Student: This target surface is crowded with arginines, but small greasy patches lie between them. How can one small binder satisfy both? The target is a PepSY domain-containing protein from unclassified Candidatus Bathyarchaeota, and the binder is a 91-residue minibinder.

Target: MTQKSLADSVERERSQAEAGAREFIKQKHSRVERIFLRTVYRERNTWVLHGEVQFKRAYFFGAERSFRLQINPETGEVASYEEHAVSRRNEVK
Starting binder: SLNSFDVFLYDKDGDIVYMYARFEEDEDDDDFNQVPEFELGDYEIILEKRKDNISLYLRDKNSKKILKEEKAKSIKEIAELFLNTAKEVLQ

This is the structural model for those sequences.
């Protein structure tokens, strides 16, 4: 039985994916203040990461963006990156 | 005490499903909601953290209809609700 060994391996992959995402976002933008990683999950051999990035000089409306990142777990490369203006209105209900 | 949780499950085919949610404590502002989202098959599980409570929503991905709504007062409680909801979806 290797369930605990697999869990440890997945947690290490998650940490690596988070580090890769942070590095990619910092390289993509020159004025990053903070990066928040809200959700990290693995589906069909792809890491999906959701979060927000805040930029320095955040006194202007829209100084925060949401993002969705996909990382190939075998190569560590970012396979896709999407960025959107932050909206506080979601049709959850 | 906990600011995050994860779920480690096997789907019906025996494949690993792993999900991790993180809530930042320094963002516990009255006007700030943290909303981790997870895509599972035809469904979305959405967590919404407010100052005093955390909500879980199960939503149909295509119709956007809310199928289930739960509330908790702690991350430990919402993690248990999340695990149960994820199991229902993965069956």
């Amino acid at each position: 039985m290797t369930q605990k060994s697999l869990a440890d391996s997945v947690e290490r992959e998650r940490s690596q994916a988070e580090a890769g995402a942070r590095e990619f976002i910092k390289q993509k933008h020159s004025r990053v203040e903070r990066i928040f990683l809200r959700t990290v999950y693995r589906e069909r051999n792809t890491w999906v990461l959701h979060g927000e990035v805040q930029f320095k000089r955040a006194y202007f409306f829209g100084a925060e963006r949401s993002f969705r990142l996909q990382i190939n777990p075998e190569t560590g490369e970012v396979a896709s990156y999407e960025e959107h203006a932050v909206s506080r209105r979601n049709e959850v209900k | 005490s906990l600011n995050s949780f994860d779920v480690f499950l096997y789907d019906k085919d025996g494949d690993i499903v792993y999900m991790y949610a993180r809530f930042e404590e320094d963002e516990d502002d009255d006007d700030f909601n943290q909303v981790p989202e997870f895509e599972l098959g035809d469904y979305e599980i959405i967590l919404e953290k407010r100052k005093d409570n955390i909500s879980l929503y199960l939503r149909d991905k295509n119709s956007k209809k809310i199928l289930k709504e739960e509330k908790a007062k702690s991350i430990k409680e919402i993690a248990e609700l999340f695990l149960n909801t994820a199991k229902e979806v993965l069956q």

Tutor: It needs acids or hydrogen-bonding groups facing the arginines, and nonpolar side chains of the right size facing the patches. Everything here is computed, both the structures and the predicted binding scores; nothing has been measured. In the starting model, binder strands 1 to 3 do most of the work. Phe8 and Tyr18 cover target Ala7 and Val10, while Glu39 pairs with target Arg68.

Student: The first variant combines D6E, Y18E and N33S. Tyr18 is on strand 2, Asp6 on strand 1 and Asn33 in a loop. What happens?

Tutor: Predicted affinity decreases sharply, so the starting design remains the current lead. Tyr18 packs on target Val10, Arg14 and Trp47 and hydrogen-bonds to Arg14. With the mutations, the model finds no pose it trusts. Glutamate has no aromatic ring to cover the nonpolar neighbors, which may be part of the cause, but the three changes can't be separated.

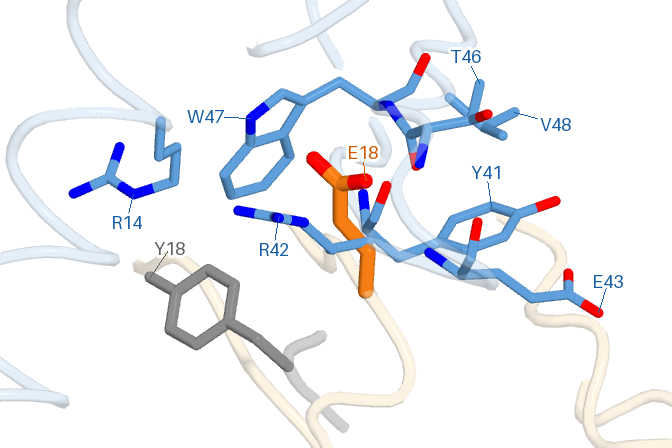
Y18E with the old side chain in gray, the new one in orange and target residues, including Arg14 and Trp47, in blue, laid onto the earlier design's pose. Each close-up shows one of several predicted models, with close polar atoms joined by dashes; only those that persist from model to model count as bonds in the text.

Student: What about Y18G, together with A21L on the same strand?

Tutor: This one is much less likely to bind, by the model, and the current lead stands. Again no reliable pose emerges. Glycine has no side chain, so the packing on Val10 and Trp47 and the side chain's bond to Arg14 have nothing to replace them. Ala21 only grazes target Arg38, but A21L may still contribute.

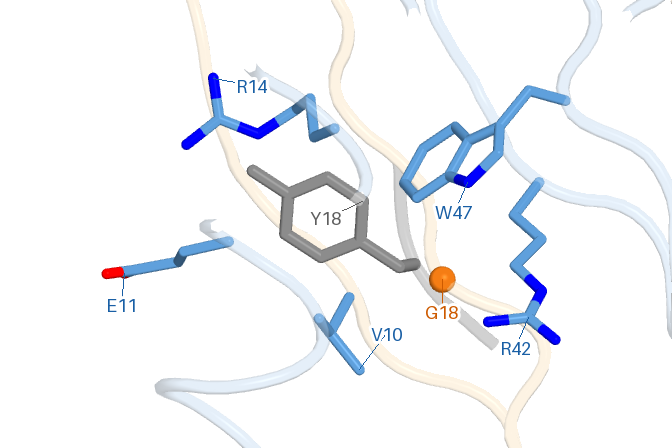
Y18G beside target Val10, Arg14 and Trp47.

Student: Now F8V on strand 1, with F32Y in a loop. Phe8 packs on target Ala7 and Val10.

Tutor: The pair is predicted to be tolerated: computed binding is essentially unchanged, and the lead isn't replaced. Val8 makes only a light contact with target Leu6, and Tyr32 loses Phe32's slight contacts with Arg38 and Arg88. Valine is smaller but still nonpolar, which may be why the patch accepts it.

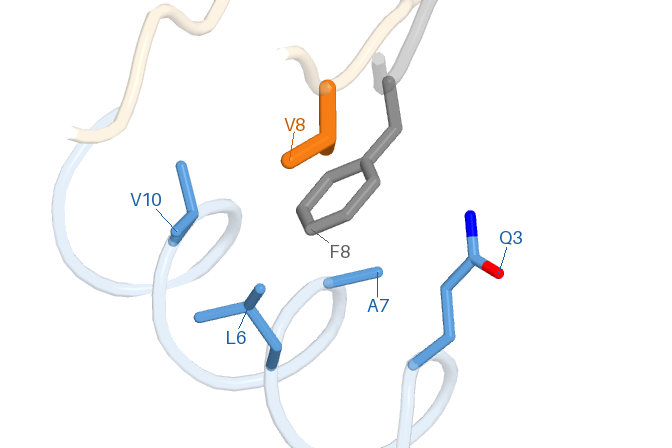
F8V near target Leu6, Ala7 and Val10.

Student: The next variant is E24L with Q34D. Glu24 sits in a loop against target Phe36, and Gln34, on strand 3, packs on and hydrogen-bonds to Arg38.

Tutor: It comes out behind in the prediction, and the current lead is kept. The model no longer places the binder with confidence, so there are no new contacts to interpret. E24L does remove a negative charge from an arginine-rich area, a plausible cost, but Q34D changes at the same time and neither can be blamed alone.

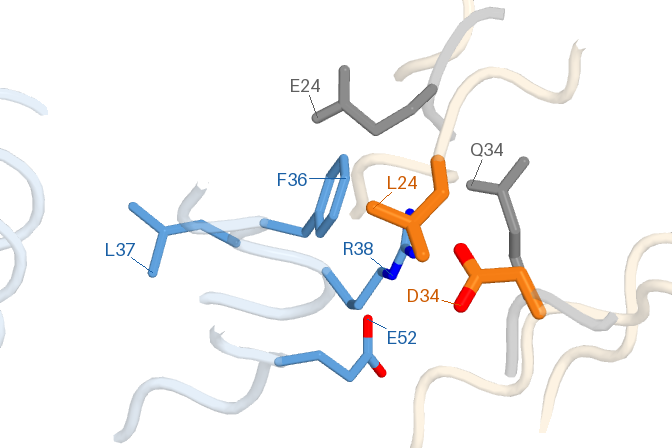
E24L and Q34D near target Phe36 and Arg38, laid onto the earlier design's pose.

Student: Does a shorter acid work at position 69? E69D, on strand 6, is paired with F32V.

Tutor: Computed binding goes down, so neither mutation is carried forward. Asp69 keeps the salt bridge that Glu69 makes with target Lys93, while Val32 gives up Phe32's faint contacts with Arg38 and Arg88. The surviving salt bridge means that the contacts don't clearly explain the drop.

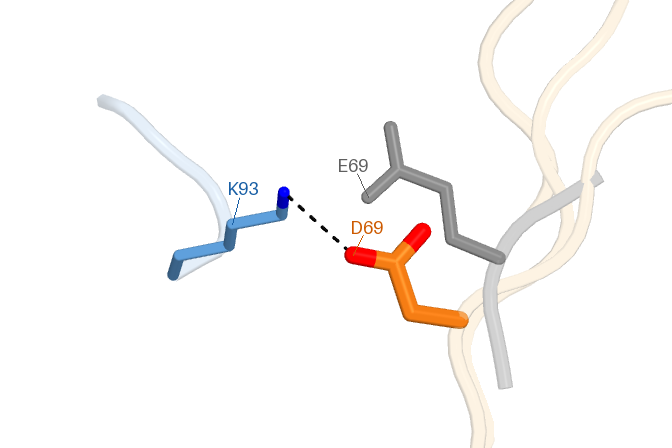
E69D facing target Lys93.

Student: Back to position 8, this time with F8L, plus P36N on strand 3, where Pro36 packs on target Arg38.

Tutor: Predicted affinity increases by a large margin, and this variant becomes the current lead, carrying both mutations. Leu8 now packs on Leu6 instead of Ala7 and Val10. The Asn36 side chain hydrogen-bonds to the backbone of Arg38, so a polar contact replaces proline's packing. Both changes look reasonable, but they arrive together and the credit can't be divided.

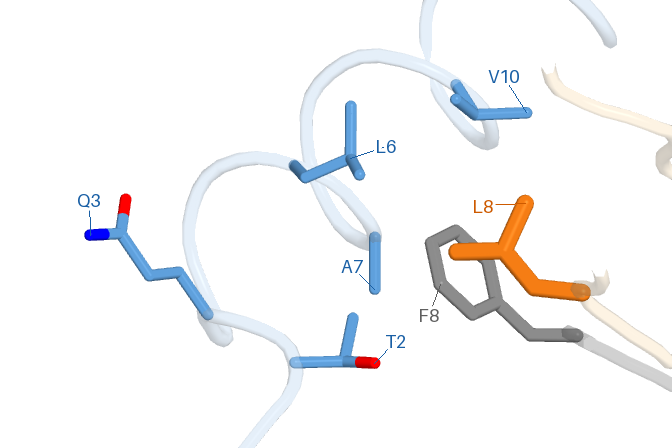
F8L near target Leu6, Ala7 and Val10.

Student: Then L8W, Y18L and E48D together. Would a larger ring at 8 and a purely greasy side chain at 18 suit the patches?

Tutor: The combination is predicted to be severely damaging, and the lead is unchanged. The model gives no dependable pose. Leu18 is nonpolar but can't make tyrosine's side-chain hydrogen bond to Arg14, a likely loss. Trp8 is much bulkier than leucine, and Glu48, on strand 4, had only grazed Val92. The separate effects remain unknown.

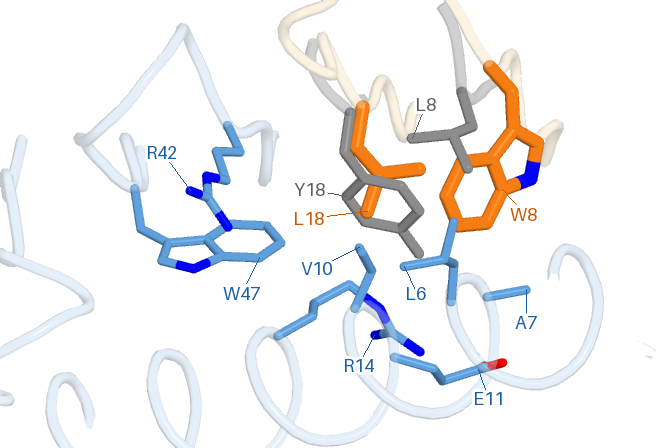
L8W and Y18L near target Leu6, Val10, Arg14 and Trp47.

Student: What if position 8 carries a charge? This is L8D, with I66Y in a loop.

Tutor: It is far less likely to bind, by the model, so Leu8 stays in the lead. Leu8's packing on Leu6 gives way to a slight contact between Asp8 and Ala7. Position 66 has no steady target contact before or after. A charged group suits a nonpolar patch poorly, which probably accounts for much of the fall.

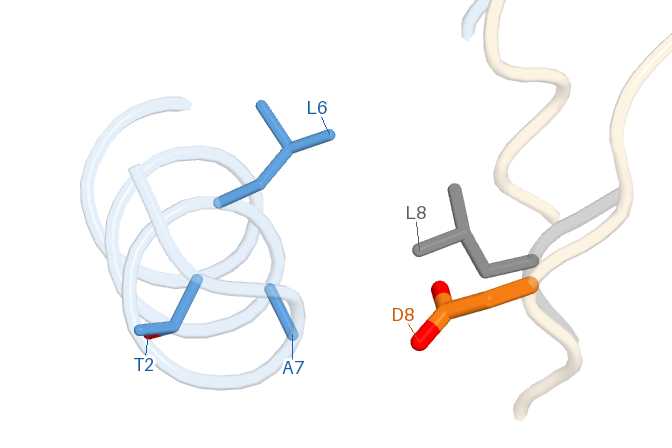
L8D near target Leu6 and Ala7.

Student: E48M puts a long nonpolar side chain on strand 4, and A21I comes with it on strand 2. Do they add useful contact?

Tutor: They add contact, yet the variant comes out behind in the prediction and is not adopted. Met48 packs on target Arg89, Asn90 and Glu91, where Glu48 only grazed Val92. Ile21 still just brushes Arg38. New hydrogen bonds to Asn90 also appear, so the contact list doesn't explain the decline. More contacts are not automatically better.

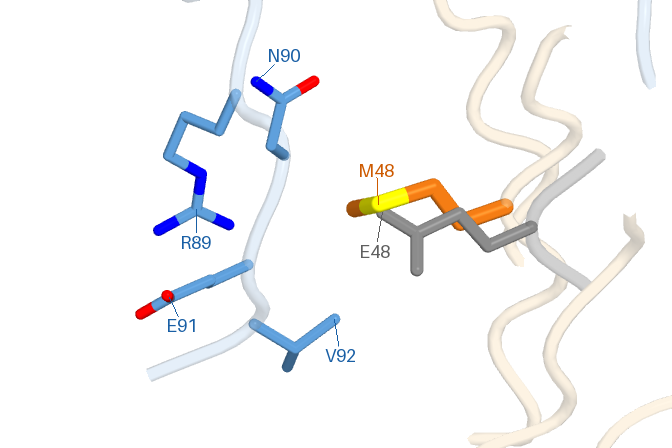
E48M near target Arg89, Asn90 and Glu91.

Student: Now two side chains are trimmed to alanine: V17A on strand 2 and E37A on strand 3. Glu37's backbone hydrogen-bonds to target Thr39.

Tutor: Computed binding holds level, and the current lead keeps its original residues. Ala37 loses the listed backbone bond and makes light contacts with Thr39, Tyr41 and His50. Ala17 still touches Arg42 weakly. Asn36 gains a hydrogen bond to Thr39, which may offset some of the loss.

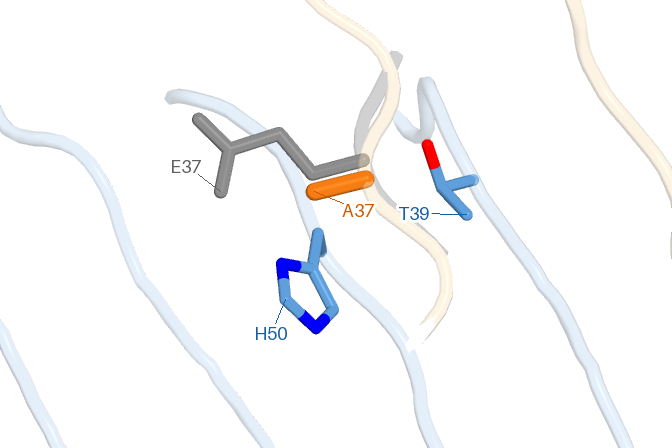
E37A near target Thr39 and His50.

Student: Next are F38V and E39R, neighbors on strand 3. Phe38 packs on Thr39 and Tyr41, and Glu39 has a salt bridge with Arg68. Doesn't arginine put like charges together?

Tutor: It does, yet the pair is predicted to be advantageous and becomes the new lead, with both mutations kept. Val38 retains packing on Tyr41. Arg39 packs on Arg68 despite the like charge, and its backbone still bonds to Tyr41. Elsewhere, Glu24 gains a salt bridge with Arg34. The smaller Val38 may fit better and outweigh a poor charge match, but this variant can't show that.

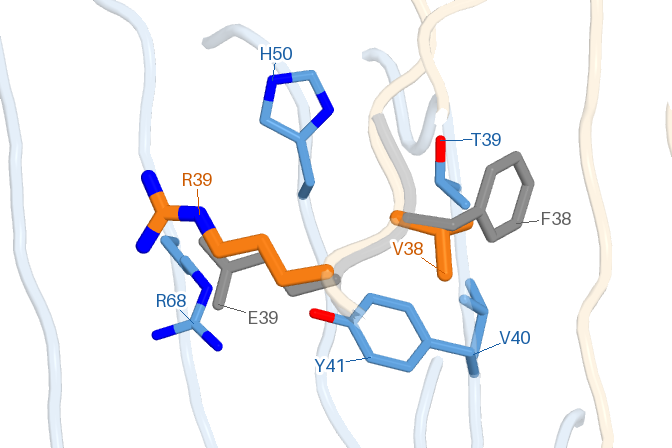
F38V and E39R near target Tyr41 and Arg68.

Student: What about removing charge altogether at 39? R39F joins E27I in a loop and Y57I on strand 5.

Tutor: Predicted affinity falls steeply, and the lead stays put. Phe39 still packs on Arg68 and keeps the backbone bond to Tyr41. The clearer losses are elsewhere: Ile27 drops Glu27's packing on Phe36 and salt bridge with Arg38, and Ile57 drops Tyr57's packing on Val92 and Lys93. Those losses probably matter, though the shares are unresolved.

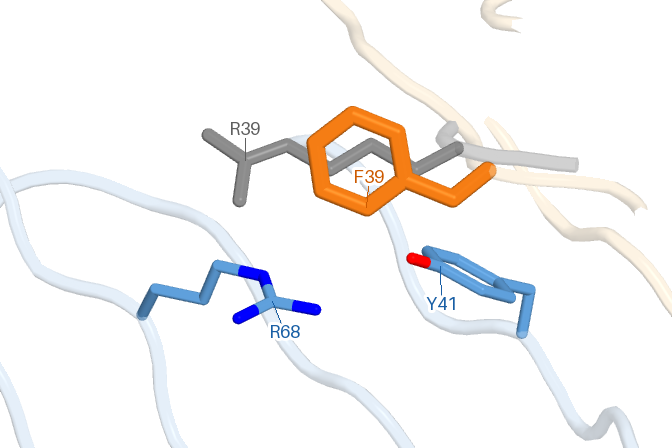
R39F near target Tyr41 and Arg68.

Student: E37K and E69Q both remove a negative charge. Glu37 packs on His50 in the current lead, and Glu69 pairs with Lys93.

Tutor: Together they are predicted to be damaging, and both are dropped. Lys37 keeps the backbone bond to Thr39 but loses the packing on His50. Gln69 has no steady target contact, so the salt bridge is gone. Losing negative charge beside a positively charged surface is a likely cost. Since alanine at 37 is tolerated in its own pairing, Glu37's charge doesn't look essential.

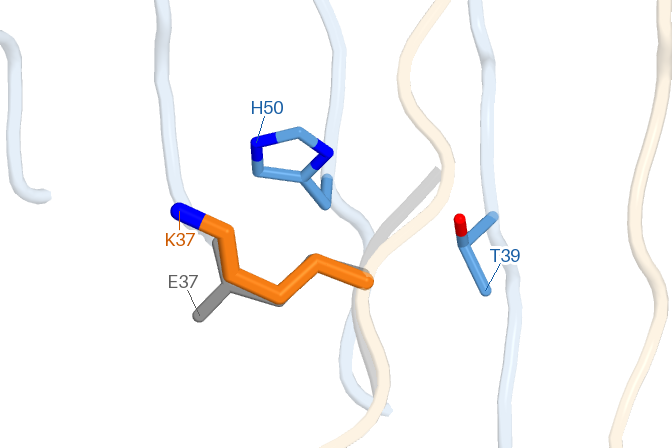
E37K near target Thr39 and His50.

Student: Can position 38 shrink further? The variant is V38A with E27D.

Tutor: It is less likely to bind, by the model, and Val38 and Glu27 remain. Ala38 still packs on Tyr41, though it offers less nonpolar surface. Asp27 loses Glu27's contacts with Phe36 and Arg38, perhaps because its side chain is shorter. Either mutation could be responsible.

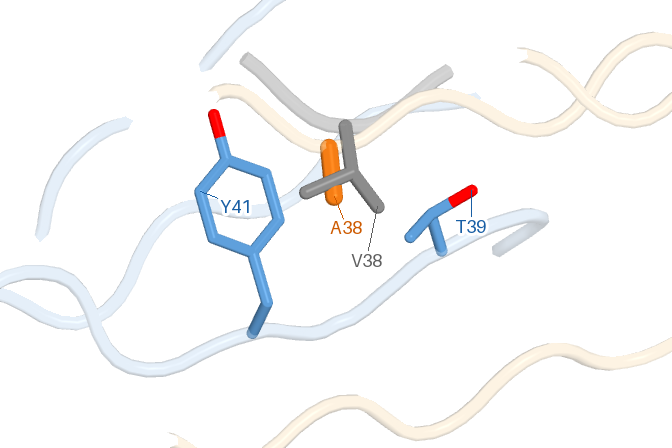
V38A near target Thr39 and Tyr41.

Student: Position 8 again: L8N, polar but uncharged, with R59K on strand 5.

Tutor: Computed binding drops heavily, and the current lead survives. In this lead's pose, Leu8 has no steady target contact, and neither does Asn8, so the listed contacts don't explain the size of the drop. Lys59 loses a slight touch on Val92, and Glu24 loses its salt bridge with Arg34. Asparagine's polarity may suit this nonpolar neighborhood badly, as aspartate's charge may.

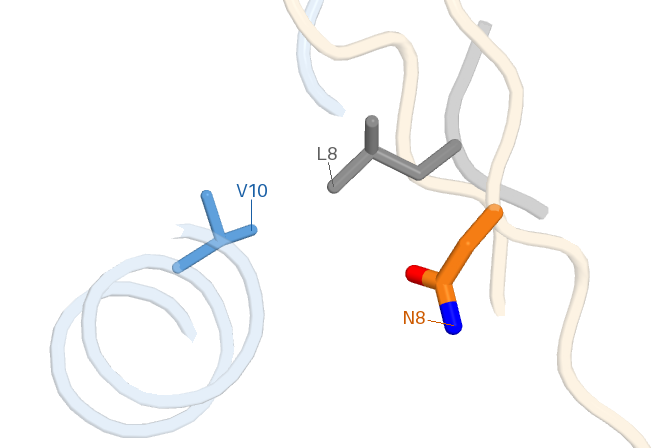
L8N near target Val10.

Student: The next variant has Y10R on strand 1, with V35I and R39E on strand 3. So glutamate returns to 39?

Tutor: Yes, and the variant comes out ahead in the prediction, becoming the current lead with all three mutations. Glu39 regains the salt bridge with Arg68, packs on Tyr41 and keeps its backbone bond there. Opposite charges replacing like charges is a sensible reason for part of the gain. Arg10 only touches Leu6, and Ile35 trades packing on Asn90 for light contacts with Arg38 and Val92, so their roles are unclear.

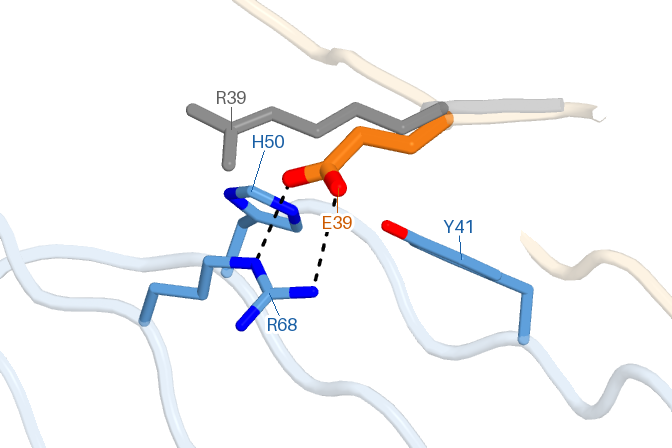
R39E near target Tyr41 and Arg68.

Student: Which design is best overall, and how does it differ from the start?

Tutor: This latest lead is the best, with predicted binding far better than the starting design's. It carries F8L, Y10R, V35I, P36N and F38V, while position 39 is glutamate again.

Best binder: SLNSFDVLLRDKDGDIVYMYARFEEDEDDDDFNQINEVELGDYEIILEKRKDNISLYLRDKNSKKILKEEKAKSIKEIAELFLNTAKEVLQ

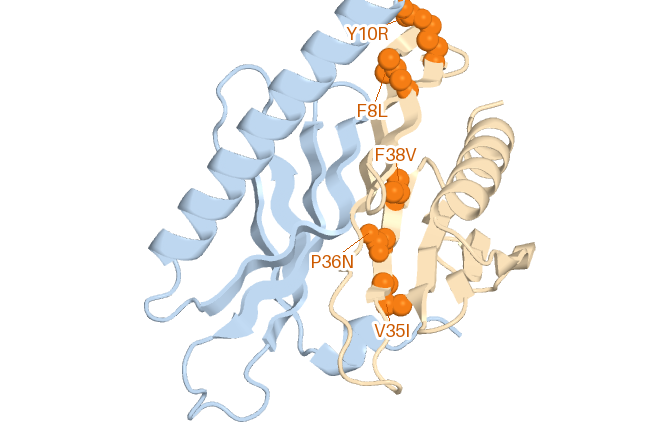
The whole complex, with the target in pale blue, the binder in pale orange and the side chains that differ from the start as orange spheres.

Student: So what does this target want from a binder?

Tutor: The predictions favor tyrosine at 18, where an aromatic ring packs on Val10 and Trp47 and the side chain bonds to Arg14. Glutamate, glycine and leucine all fare far worse there, though always alongside other mutations. At 8, they favor leucine near Leu6 and Ala7. Valine matches phenylalanine, while aspartate and asparagine go with large losses; tryptophan does too, but only when Tyr18 is also lost.

On strand 3, asparagine at 36 and valine at 38 belong to the best design, and alanine at 38 appears in a weaker variant. Glutamate at 39 suits Arg68, although arginine there was once part of a gain. Keeping Glu69 opposite Lys93 and Tyr57 against Val92 also looks prudent, since the variants that change them do worse. Avoid polar groups at 8, avoid giving up tyrosine at 18, and don't count added contacts as a gain in themselves: Met48 brings several, in a variant that is predicted to bind less well.